The target is the host attachment protein from Burkholderiales, and the site poses a mixed chemical problem. Its centre is a nonpolar stretch of proline, alanine, glycine and isoleucine, which favors side chains that can leave water. Around it lie arginine, glutamine and histidine, which are polar, and several backbone groups that can still take part in hydrogen bonds. A binder must cover the first kind of surface without neglecting the second. All structures and outcomes here are computed, not measured: each effect comes from comparing the interface scores that a structure prediction model gives.

Target sequence: MEHPMKKTWIVVADEAIARLLEVDDRILKPVEELTDPDAHAKAAEMRHDAHGRRGNSITASAGEAELHQEGQRFAKQVAQRLAQFHQEGRFSSLKVVAAPRFLGYLRQAWSPQVAGIIADELDKDLVKASFDELEKRLLPAHA

Starting binder, a minibinder of 78 residues: PRMTREELMEEAYELYKKGNIAGAWQLIKAALERGEISEEELREALARLPGVSEADKAEFARVISQLAELVRAERAAQ

Predicted complex (target, then binder):
């Protein structure tokens, strides 16, 4: 007779990439990677914005609103995917590692069930970190 | 110090309005987990909370049920 095991996952994300990782005996194993090609396109559109940045114009806030909307859309995508995995019983505890603004978008997007099993949050963009760095930073070491 | 159910619901709604929706759900779940406040008591506090739209009341009621079910499932697995 076996007791149910705690199944911990980690999501490492920014506005363009989310890495879904399973914790297995202190080793991080990749499960899935989500990407948002529109995040790159929206950033390029912002750089082509006209000279409405004369400081006193509200025009720049419209371009920023589009970029924020795309980040919110990607965060909903990530949250929905994790809600699906949770409904399938694939994890029971979640650590969230995300760039600061994207962490805010995720907090708007989590299902109640996933929000309820978040054990830890780190507001740092680690999407390009190696597995060695992620394991060192995110998995506890014995003292 | 312990929060009353009115204080807890007030704080949860403030988090929700600020865009920290996950924080609101986490607060509600923690209270249900500790057994300090029942599902019914949370629903009563929600109904009495001033300044909450009918849409927001409906969402909170649904989420309270979902989180209460999650807590019951977690307890049954222990």
């Amino acid at each position: 007779m076996e007791h149910p095991m705690k199944k911990t996952w980690i999501v490492v994300a920014d506005e363009a990439i989310a890495r879904l990782l399973e914790v297995d005996d202190r080793i991080l194993k990749p499960v899935e990677e989500l990407t948002d090609p529109d995040a790159h396109a929206k950033a390029a559109e912002m750089r082509h914005d006209a000279h409405g940045r004369r400081g006193n114009s509200i025009t720049a806030s419209a371009g920023e609103a589009e970029l924020h909307q795309e980040g919110q859309r990607f965060a909903k995508q990530v949250a929905q995917r994790l809600a699906q995995f949770h409904q399938e019983g694939r994890f029971s505890s979640l650590k969230v590692v995300a760039a600061p603004r994207f962490l805010g978008y995720l907090r708007q997007a989590w299902s109640p069930q996933v929000a309820g099993i978040i054990a830890d949050e780190l507001d740092k963009d680690l999407v390009k970190a190696s597995f060695d760095e992620l394991e060192k930073r995110l998995l506890p070491a014995h003292a | 110090p312990r929060m009353t159910r009115e204080e807890l619901m007030e704080e949860a709604y403030e988090l929700y309005k600020k865009g920290n929706i996950a924080g609101a759900w986490q607060l509600i779940k923690a209270a249900l987990e500790r057994g300090e406040i029942s599902e019914e008591e949370l629903r009563e506090a929600l109904a009495r909370l001033p300044g909450v739209s009918e849409a927001d009341k409906a969402e909170f009621a649904r989420v309270i049920s979902q989180l209460a079910e999650l807590v019951r499932a977690e307890r049954a697995a222990q």

Two binder helices face the target. On helix 2, Ile21 lies against target Gln108, Ala22 against Arg107 and Trp110, and Trp25 against Pro112 and Ala115. Ala22 also shares a backbone-to-backbone hydrogen bond with Arg107. The side chains of Gln26 and Lys29 hydrogen-bond to the backbone of Ala115 and Gly116. On helix 4, Val63 and Leu67 cover Pro112, and Leu70 covers Gln113. This design is the first parent.

## Variant 1: Ile21 and Glu74

Problem. Methionine in place of Ile21 is combined with lysine in place of Glu74. In the parent, Ile21 rests on target Gln108, and Glu74, on helix 4, comes only marginally near target Ile117. How does the pair of changes fare?

Solution. The pair is predicted to be strongly damaging, so the parent stands. The model finds no dependable placement for Met21 or Lys74, leaving no new contacts to compare. Lysine reverses the charge at 74, while methionine is more flexible than isoleucine. Either could matter, and the variant cannot separate them.

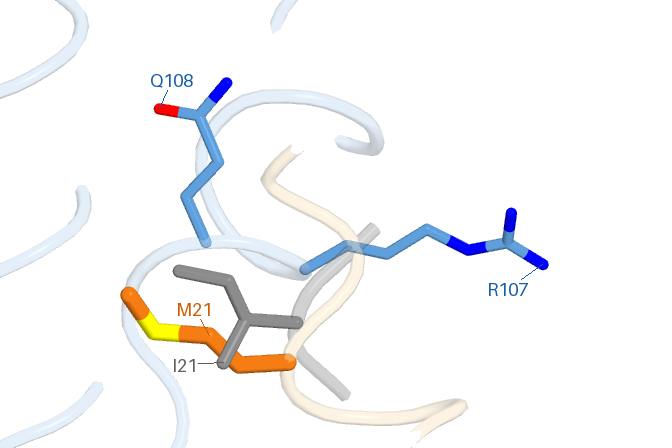
Close-up of methionine in place of Ile21, with the old side chain gray, the new one orange, and target residues Arg107 and Gln108 blue. These views use one predicted model apiece and draw its polar contacts as dashes; the text counts only contacts that most of the models share.

## Variant 2: Lys29

Problem. Tyrosine takes the place of Lys29 on helix 2. The lysine side chain hydrogen-bonds to the backbone of target Gly116 and lies against that residue. What happens when a flexible charged chain becomes an aromatic ring with a hydroxyl?

Solution. Predicted affinity is much higher, and Tyr29 enters the parent. The hydrogen bond to Gly116 is gone, but the new side chain covers both Gly116 and Ile117. A likely reason is that a broad, largely nonpolar ring suits glycine and isoleucine better than a charged amine does.

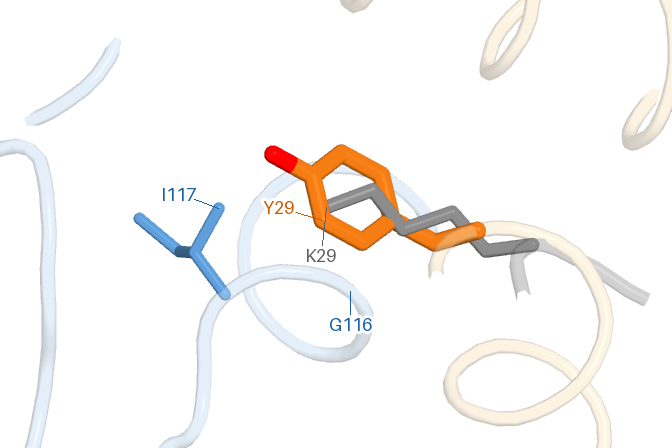
Close-up of tyrosine in place of Lys29, with target residues Gly116 and Ile117.

## Variant 3: Asn20

Problem. Valine replaces Asn20, in the loop just before helix 2. Asn20 makes slight contact with target Arg107. Does this edge position accept a nonpolar side chain?

Solution. Computed binding goes down sharply, and the parent keeps Asn20. No reliable position emerges for Val20. Valine cannot offer the polar groups of asparagine beside a charged arginine, which may contribute, although the original contact is too slight to account for so large a drop by itself.

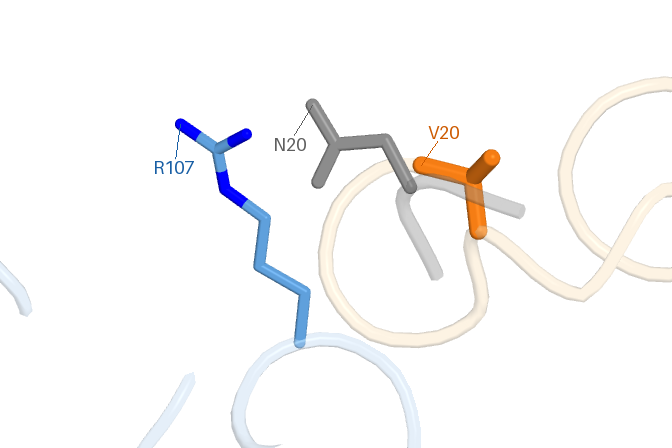
Close-up of valine in place of Asn20, with target residue Arg107.

## Variant 4: Leu32

Problem. Glutamate takes the place of Leu32, further along helix 2. Leu32 has no lasting contact with the target. Is the position therefore free to change?

Solution. It is not: the change is strongly disfavored by the calculation, and Leu32 stays. The model gives no trustworthy bound arrangement for Glu32. Since the leucine does not touch the target, the effect is probably indirect. Leucine may help hold the binder's own helices together, a role poorly suited to a charged side chain.

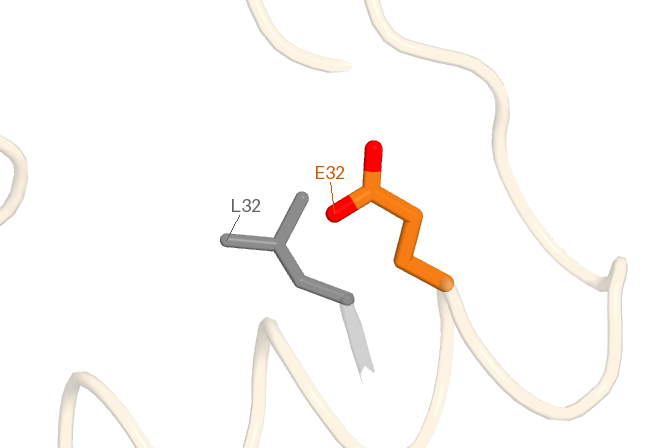
Close-up of glutamate in place of Leu32, laid onto the earlier design's pose, with no target residue close enough to be drawn.

## Variant 5: Tyr29 and Glu74

Problem. Phenylalanine in place of Tyr29 comes with aspartate in place of Glu74. Tyr29 covers target Gly116 and Ile117, and Glu74 reaches the edge of Ile117. One change removes a hydroxyl; the other shortens an acid. Are they tolerated together?

Solution. Predicted affinity is lower, by a plain margin, and the parent is kept. Phe29 still lies on Gly116 but no longer on Ile117, and Asp74 has no steady contact with the target. Both changes thus coincide with weaker coverage of Ile117, and their shares in the loss cannot be told apart.

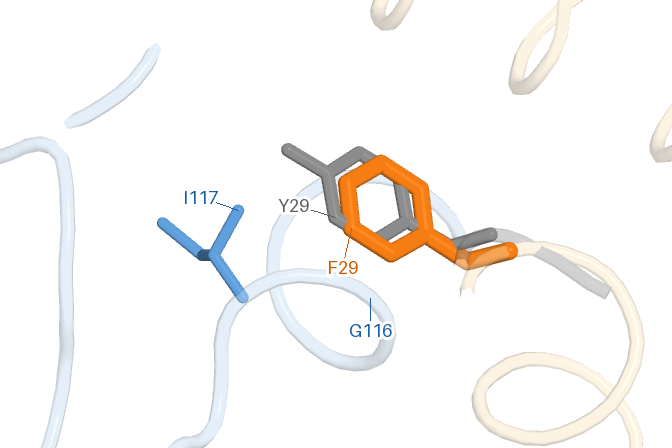
Close-up of phenylalanine in place of Tyr29, with target residues Gly116 and Ile117.

## Variant 6: Gln26

Problem. Lysine takes the place of Gln26 on helix 2. The glutamine side chain hydrogen-bonds to the backbone of target Ala115. What does a longer, positively charged side chain do here?

Solution. The change is predicted to be advantageous, and Lys26 joins Tyr29 in the parent. The side chain now hydrogen-bonds to the backbone of Ile118 instead of Ala115. The greater length of lysine probably lets it reach this different partner.

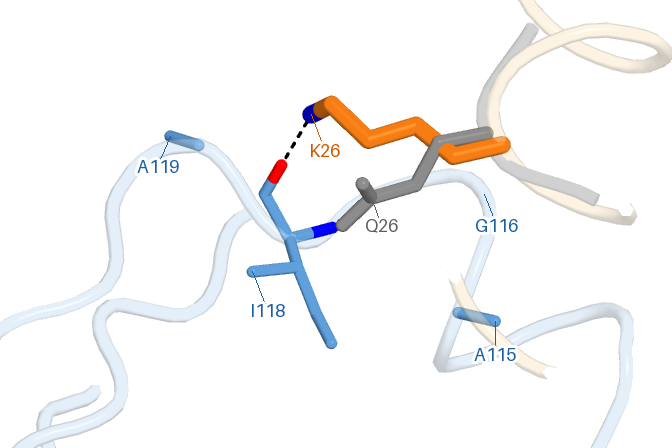
Close-up of lysine in place of Gln26, with target residues Ala115, Gly116, Ile118 and Ala119.

## Variant 7: Tyr29 and Leu70

Problem. Phenylalanine in place of Tyr29 is now paired with isoleucine in place of Leu70. Tyr29 covers target Gly116 and Ile117; Leu70, on helix 4, lies against His86 and Gln113. Both new side chains are nonpolar. Is that enough?

Solution. Computed binding falls by a large amount, so neither change is carried forward. Phe29 keeps Gly116 but loses Ile117, while Ile70 keeps Gln113 but loses His86. The new shapes seem to cover less of the target, though this pair does not show which loss weighs more.

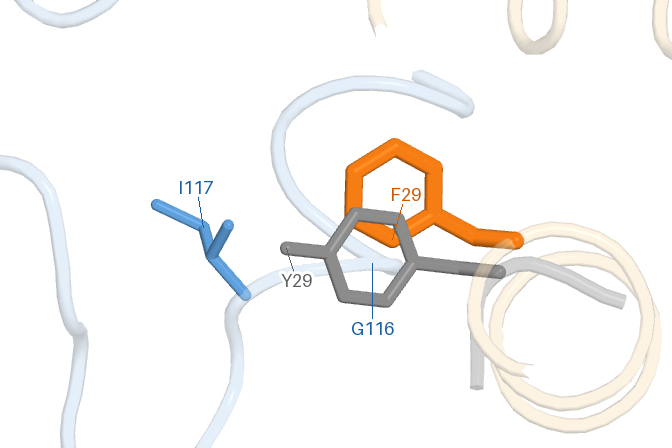
Close-up of phenylalanine in place of Tyr29, with target residues Gly116 and Ile117.

## Variant 8: Ile21

Problem. Glutamine replaces Ile21, at the start of helix 2. Ile21 lies against target Gln108 and shares a backbone-to-backbone hydrogen bond with Arg107. Would a polar side chain be a better match for a polar neighbor?

Solution. The change is predicted to be harmful, to a plain degree, and Ile21 remains. The Gln21 side chain does gain a hydrogen bond to the backbone of Gln108, but the backbone bond with Arg107 and the isoleucine's packing are lost. The new bond apparently does not repay the loss of both.

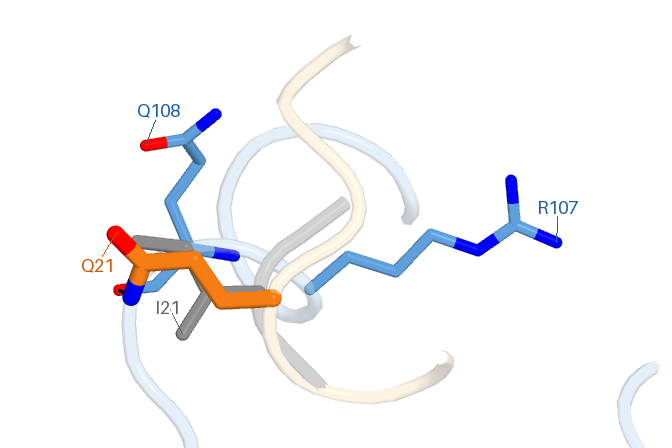
Close-up of glutamine in place of Ile21, with target residues Arg107 and Gln108.

## Variant 9: Leu70

Problem. Isoleucine in place of Leu70 is tried alone. Leu70 touches target His86 and Gln113. The two side chains have the same atoms, differently branched. Does the branching matter?

Solution. Yes, according to the model: predicted affinity is much lower, and Leu70 stays. Ile70 retains Gln113 but not His86, and Tyr29 also loses its contact with Ile117. Isoleucine branches closer to the backbone, so it probably reaches less far across this surface.

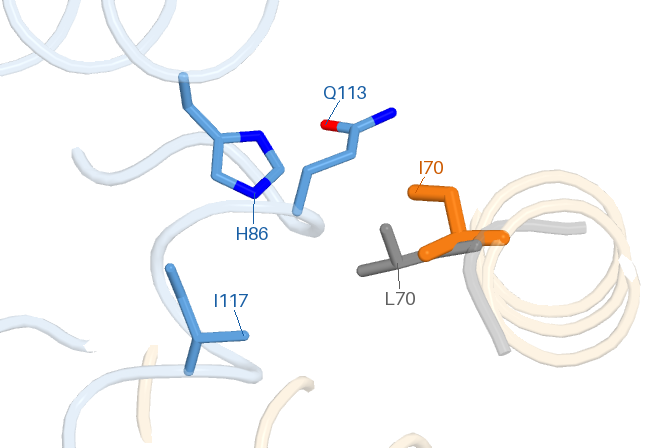
Close-up of isoleucine in place of Leu70, with target residues His86, Gln113 and Ile117.

## Variant 10: Ala22 and Glu74

Problem. Glycine in place of Ala22 accompanies valine in place of Glu74. Ala22 rests on target Arg107 and Trp110 and shares a backbone hydrogen bond with Arg107; Glu74 lightly meets Ile117. Can the helix spare these two side chains?

Solution. The combination is heavily disfavored by the calculation, and the parent does not change. Gly22 keeps the backbone bond but has no side chain to cover Arg107 or Trp110. Val74 has no steady target contact, and Tyr29 no longer covers Ile117. Lost contact is a plausible cause, but it cannot be assigned to one change.

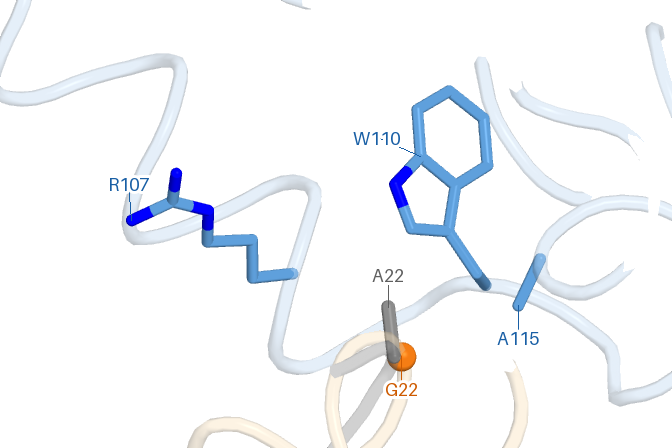
Close-up of glycine in place of Ala22, with target residues Arg107, Trp110 and Ala115.

## Variant 11: Ala22

Problem. Phenylalanine replaces Ala22, which touches target Arg107 and Trp110 and has its backbone bonded to Arg107. Is there room for a large aromatic side chain?

Solution. Predicted affinity drops a long way, and the parent retains Ala22. Phe22 receives no reliable placement. The likeliest reason is size: the small alanine already sits close to the target, and a ring there would probably force the two surfaces apart.

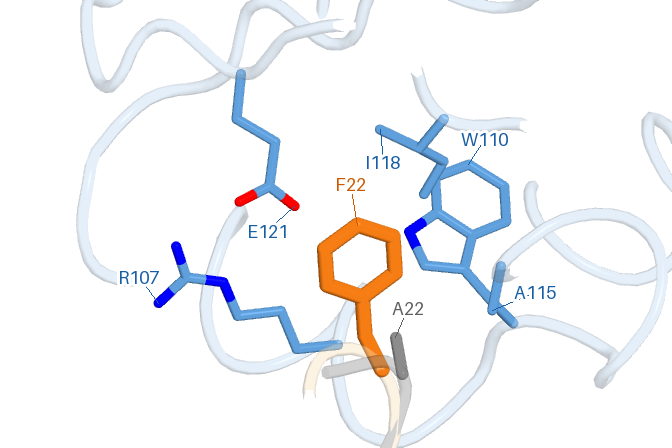
Close-up of phenylalanine in place of Ala22, laid onto the earlier design's pose, with target residues Arg107, Trp110, Ala115, Ile118 and Glu121.

## Variant 12: Lys26

Problem. Leucine takes the place of Lys26, whose side chain hydrogen-bonds to the backbone of target Ile118. With alanine and isoleucine nearby, could a nonpolar side chain serve as well?

Solution. The model says no: the change is predicted to be severely damaging, and Lys26 is kept. Leu26 has no dependable bound position. Leucine cannot form a side-chain hydrogen bond, so the backbone of Ile118 would probably lose its partner.

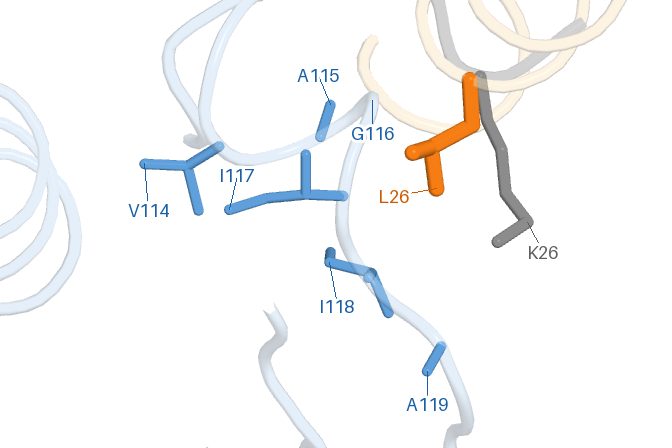
Close-up of leucine in place of Lys26, laid onto the earlier design's pose, with target residues Val114, Ala115, Gly116, Ile117, Ile118 and Ala119.

## Variant 13: Ala22 and Lys26

Problem. Serine in place of Ala22 is joined by alanine in place of Lys26. Ala22 touches target Arg107 and Trp110 and shares its backbone bond with Arg107, while Lys26 bonds to the backbone of Ile118. What is the net effect?

Solution. Computed binding goes down greatly, and both changes are dropped. Ser22 keeps every contact of Ala22 and adds Ala115. Ala26 only grazes Ala115 and Gly116, without the hydrogen bond. The contacts point toward the loss at 26, but the pair alone does not prove it.

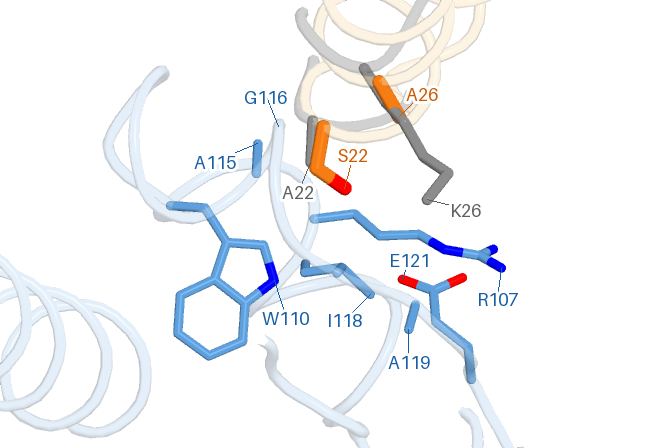
Close-up of serine in place of Ala22 and alanine in place of Lys26, with target residues Arg107, Trp110, Ala115, Gly116, Ile118, Ala119 and Glu121.

## Variant 14: Ala22 and Leu70

Problem. Isoleucine in place of Ala22 enlarges one side chain, and alanine in place of Leu70 shrinks another. Ala22 meets target Arg107 and Trp110; Leu70 meets His86 and Gln113. Can bulk be moved from one helix to the other?

Solution. This exchange is predicted to be very harmful, leaving the parent as it was. Neither new residue settles into a reliable position. Crowding at 22 and lost coverage at 70 are both reasonable suspects, and they cannot be separated here.

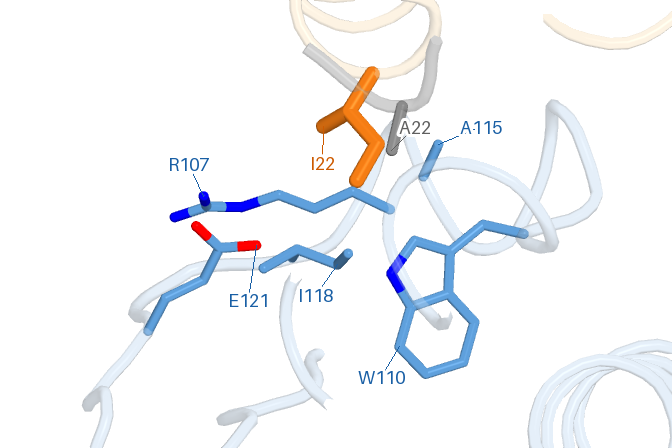
Close-up of isoleucine in place of Ala22, with target residues Arg107, Trp110, Ala115, Ile118 and Glu121.

## Variant 15: Glu74

Problem. Alanine in place of Glu74 is tested alone. The glutamate makes only marginal contact with target Ile117. Is so lightly engaged a residue dispensable?

Solution. Not in the calculation, which puts predicted affinity far lower; Glu74 stays. Ala74 has no steady contact with the target. Losing one faint contact does not explain an effect of this size, and the cause remains open.

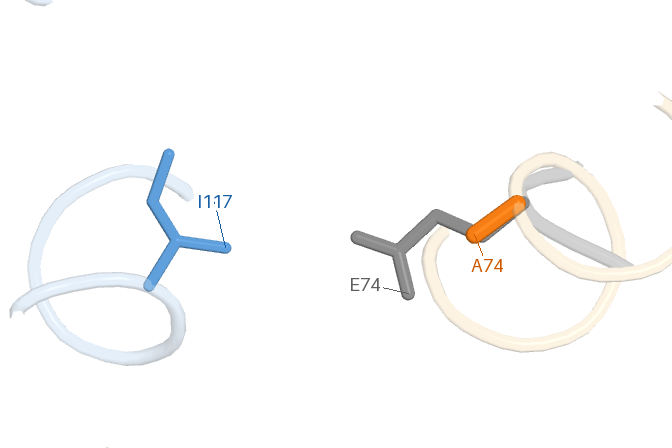
Close-up of alanine in place of Glu74, with target residue Ile117.

## Variant 16: Ala22 and Leu70

Problem. Serine in place of Ala22 is combined with phenylalanine in place of Leu70. Ala22 touches target Arg107 and Trp110 and has a backbone bond to Arg107; Leu70 covers His86 and Gln113. What do a small hydroxyl and a larger ring do together?

Solution. The pair is favored by the calculation, by a plain margin, and both changes enter the parent. Ser22 keeps the earlier contacts, and its side chain adds a hydrogen bond to the backbone of Arg107. Phe70 covers His86, Gln113 and also Ile117, which Tyr29 gives up. Added polar and aromatic contact probably helps, but the credit is shared.

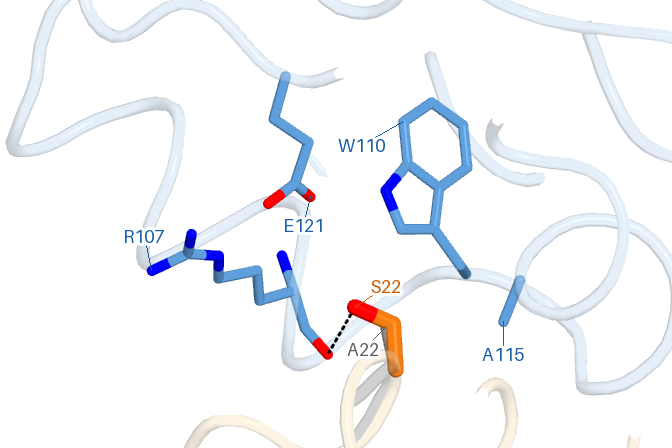
Close-up of serine in place of Ala22, with target residues Arg107, Trp110, Ala115 and Glu121.

## Variant 17: Tyr29 and Leu67

Problem. Valine in place of Tyr29 is paired with methionine in place of Leu67. Tyr29 now lies on target Gly116, and Leu67, on helix 4, lies on Pro112. Both replacements are nonpolar. Do they hold the surface?

Solution. Computed binding is much lower, and the parent is unchanged. No dependable placement appears for Val29 or Met67. Valine is far smaller than tyrosine and has no ring, so reduced coverage is likely, but the part played by methionine is unknown.

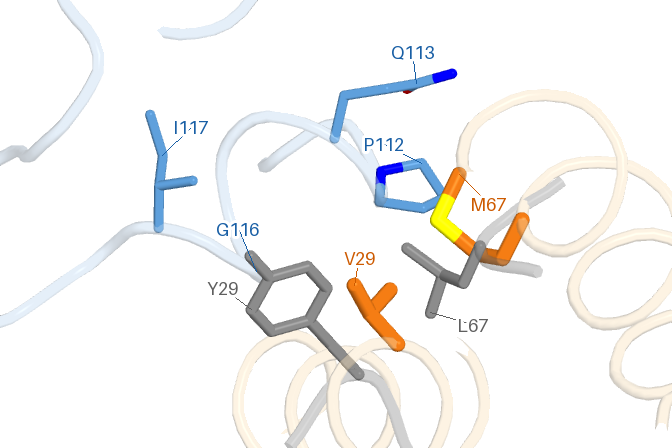
Close-up of methionine in place of Leu67 and valine in place of Tyr29, with target residues Pro112, Gln113, Gly116 and Ile117.

## Variant 18: Phe70

Problem. Isoleucine takes the place of Phe70, which covers target His86, Gln113 and Ile117. Ser22 stays in place. Does the position need the ring, or only a nonpolar side chain?

Solution. The change is predicted to be strongly damaging, so Phe70 remains. Ile70 touches only Gln113. Ser22 gains Ala115 and Tyr29 regains Ile117, yet these do not make up the difference. The smaller side chain probably covers too little of the surface.

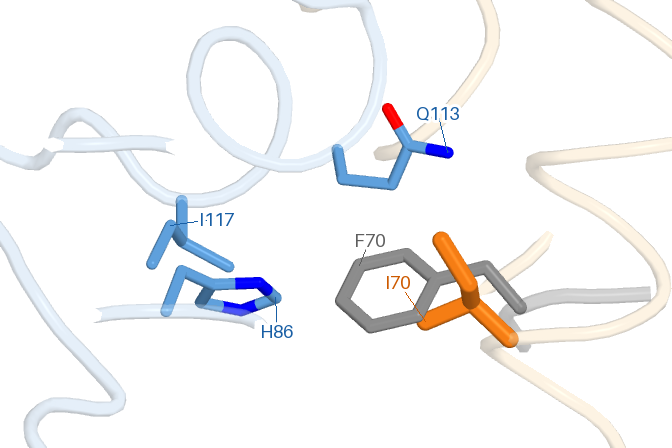
Close-up of isoleucine in place of Phe70, with target residues His86, Gln113 and Ile117.

## Variant 19: Asn20 and Trp25

Problem. Aspartate in place of Asn20 is joined by tyrosine in place of Trp25. Asn20 now lies against target Arg107, and Trp25 covers Pro112 and Ala115. Do an acid beside arginine and a smaller aromatic ring suit the site?

Solution. Predicted affinity falls steeply, and neither change is kept. Asp20 makes only slight contact with Arg107, despite their opposite charges. Tyr25 keeps Pro112 and Ala115 and adds Ser111. The contacts do not clearly explain so large a loss, nor do they divide it between the two changes.

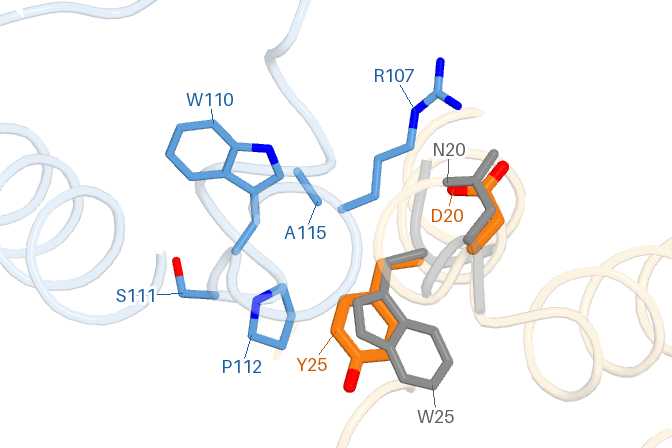
Close-up of tyrosine in place of Trp25 and aspartate in place of Asn20, with target residues Arg107, Trp110, Ser111, Pro112 and Ala115.

## The best design

The last parent is the best design overall, with a predicted affinity far above that of the start. It carries four changes: serine in place of Ala22, lysine in place of Gln26, tyrosine in place of Lys29 and phenylalanine in place of Leu70.

Final binder sequence: PRMTREELMEEAYELYKKGNISGAWKLIYAALERGEISEEELREALARLPGVSEADKAEFARVISQLAEFVRAERAAQ

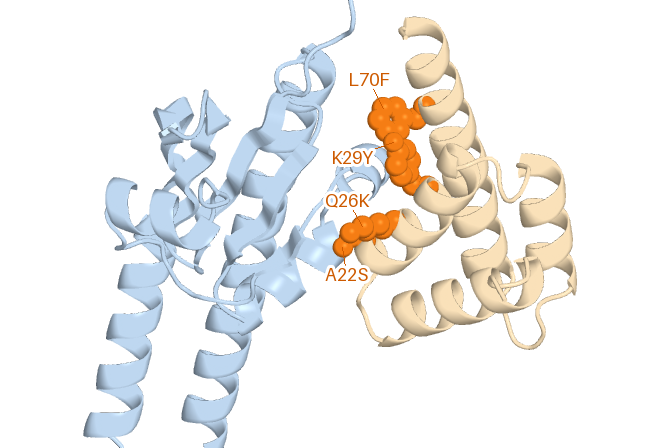
The whole final complex, with the target pale blue, the binder pale orange, and the side chains that differ from the start shown as orange spheres.

## What this target wants from a binder

The predictions favor nonpolar and aromatic cover over the target's central stretch, with hydrogen bonds to its backbone alongside. Binder position 29 wants tyrosine over Gly116: it clearly beats lysine, while phenylalanine and valine appear only in losing pairs. Position 70 wants a side chain that reaches His86 as well as Gln113. Isoleucine fails there against both leucine and phenylalanine, but phenylalanine's edge over leucine was never tested apart from Ser22.

Position 26 wants a long side chain that can hydrogen-bond to the backbone of Ile118. Lysine does better than glutamine, and leucine loses heavily. Position 22 needs to be small. Serine is part of one winning pair and one losing pair, so its own value is uncertain, whereas phenylalanine is strongly disfavored. Position 21 prefers isoleucine to glutamine.

Trp25, Val63 and Leu67 cover Pro112 and are best kept, though Val63 was never changed and the other two were changed only in pairs. Asn20 is better than valine beside Arg107, and aspartate there is doubtful. Finally, faint contact is no license to change a residue: replacing Leu32 with glutamate or Glu74 with alanine is predicted to cost a great deal, even though neither original residue engages the target firmly.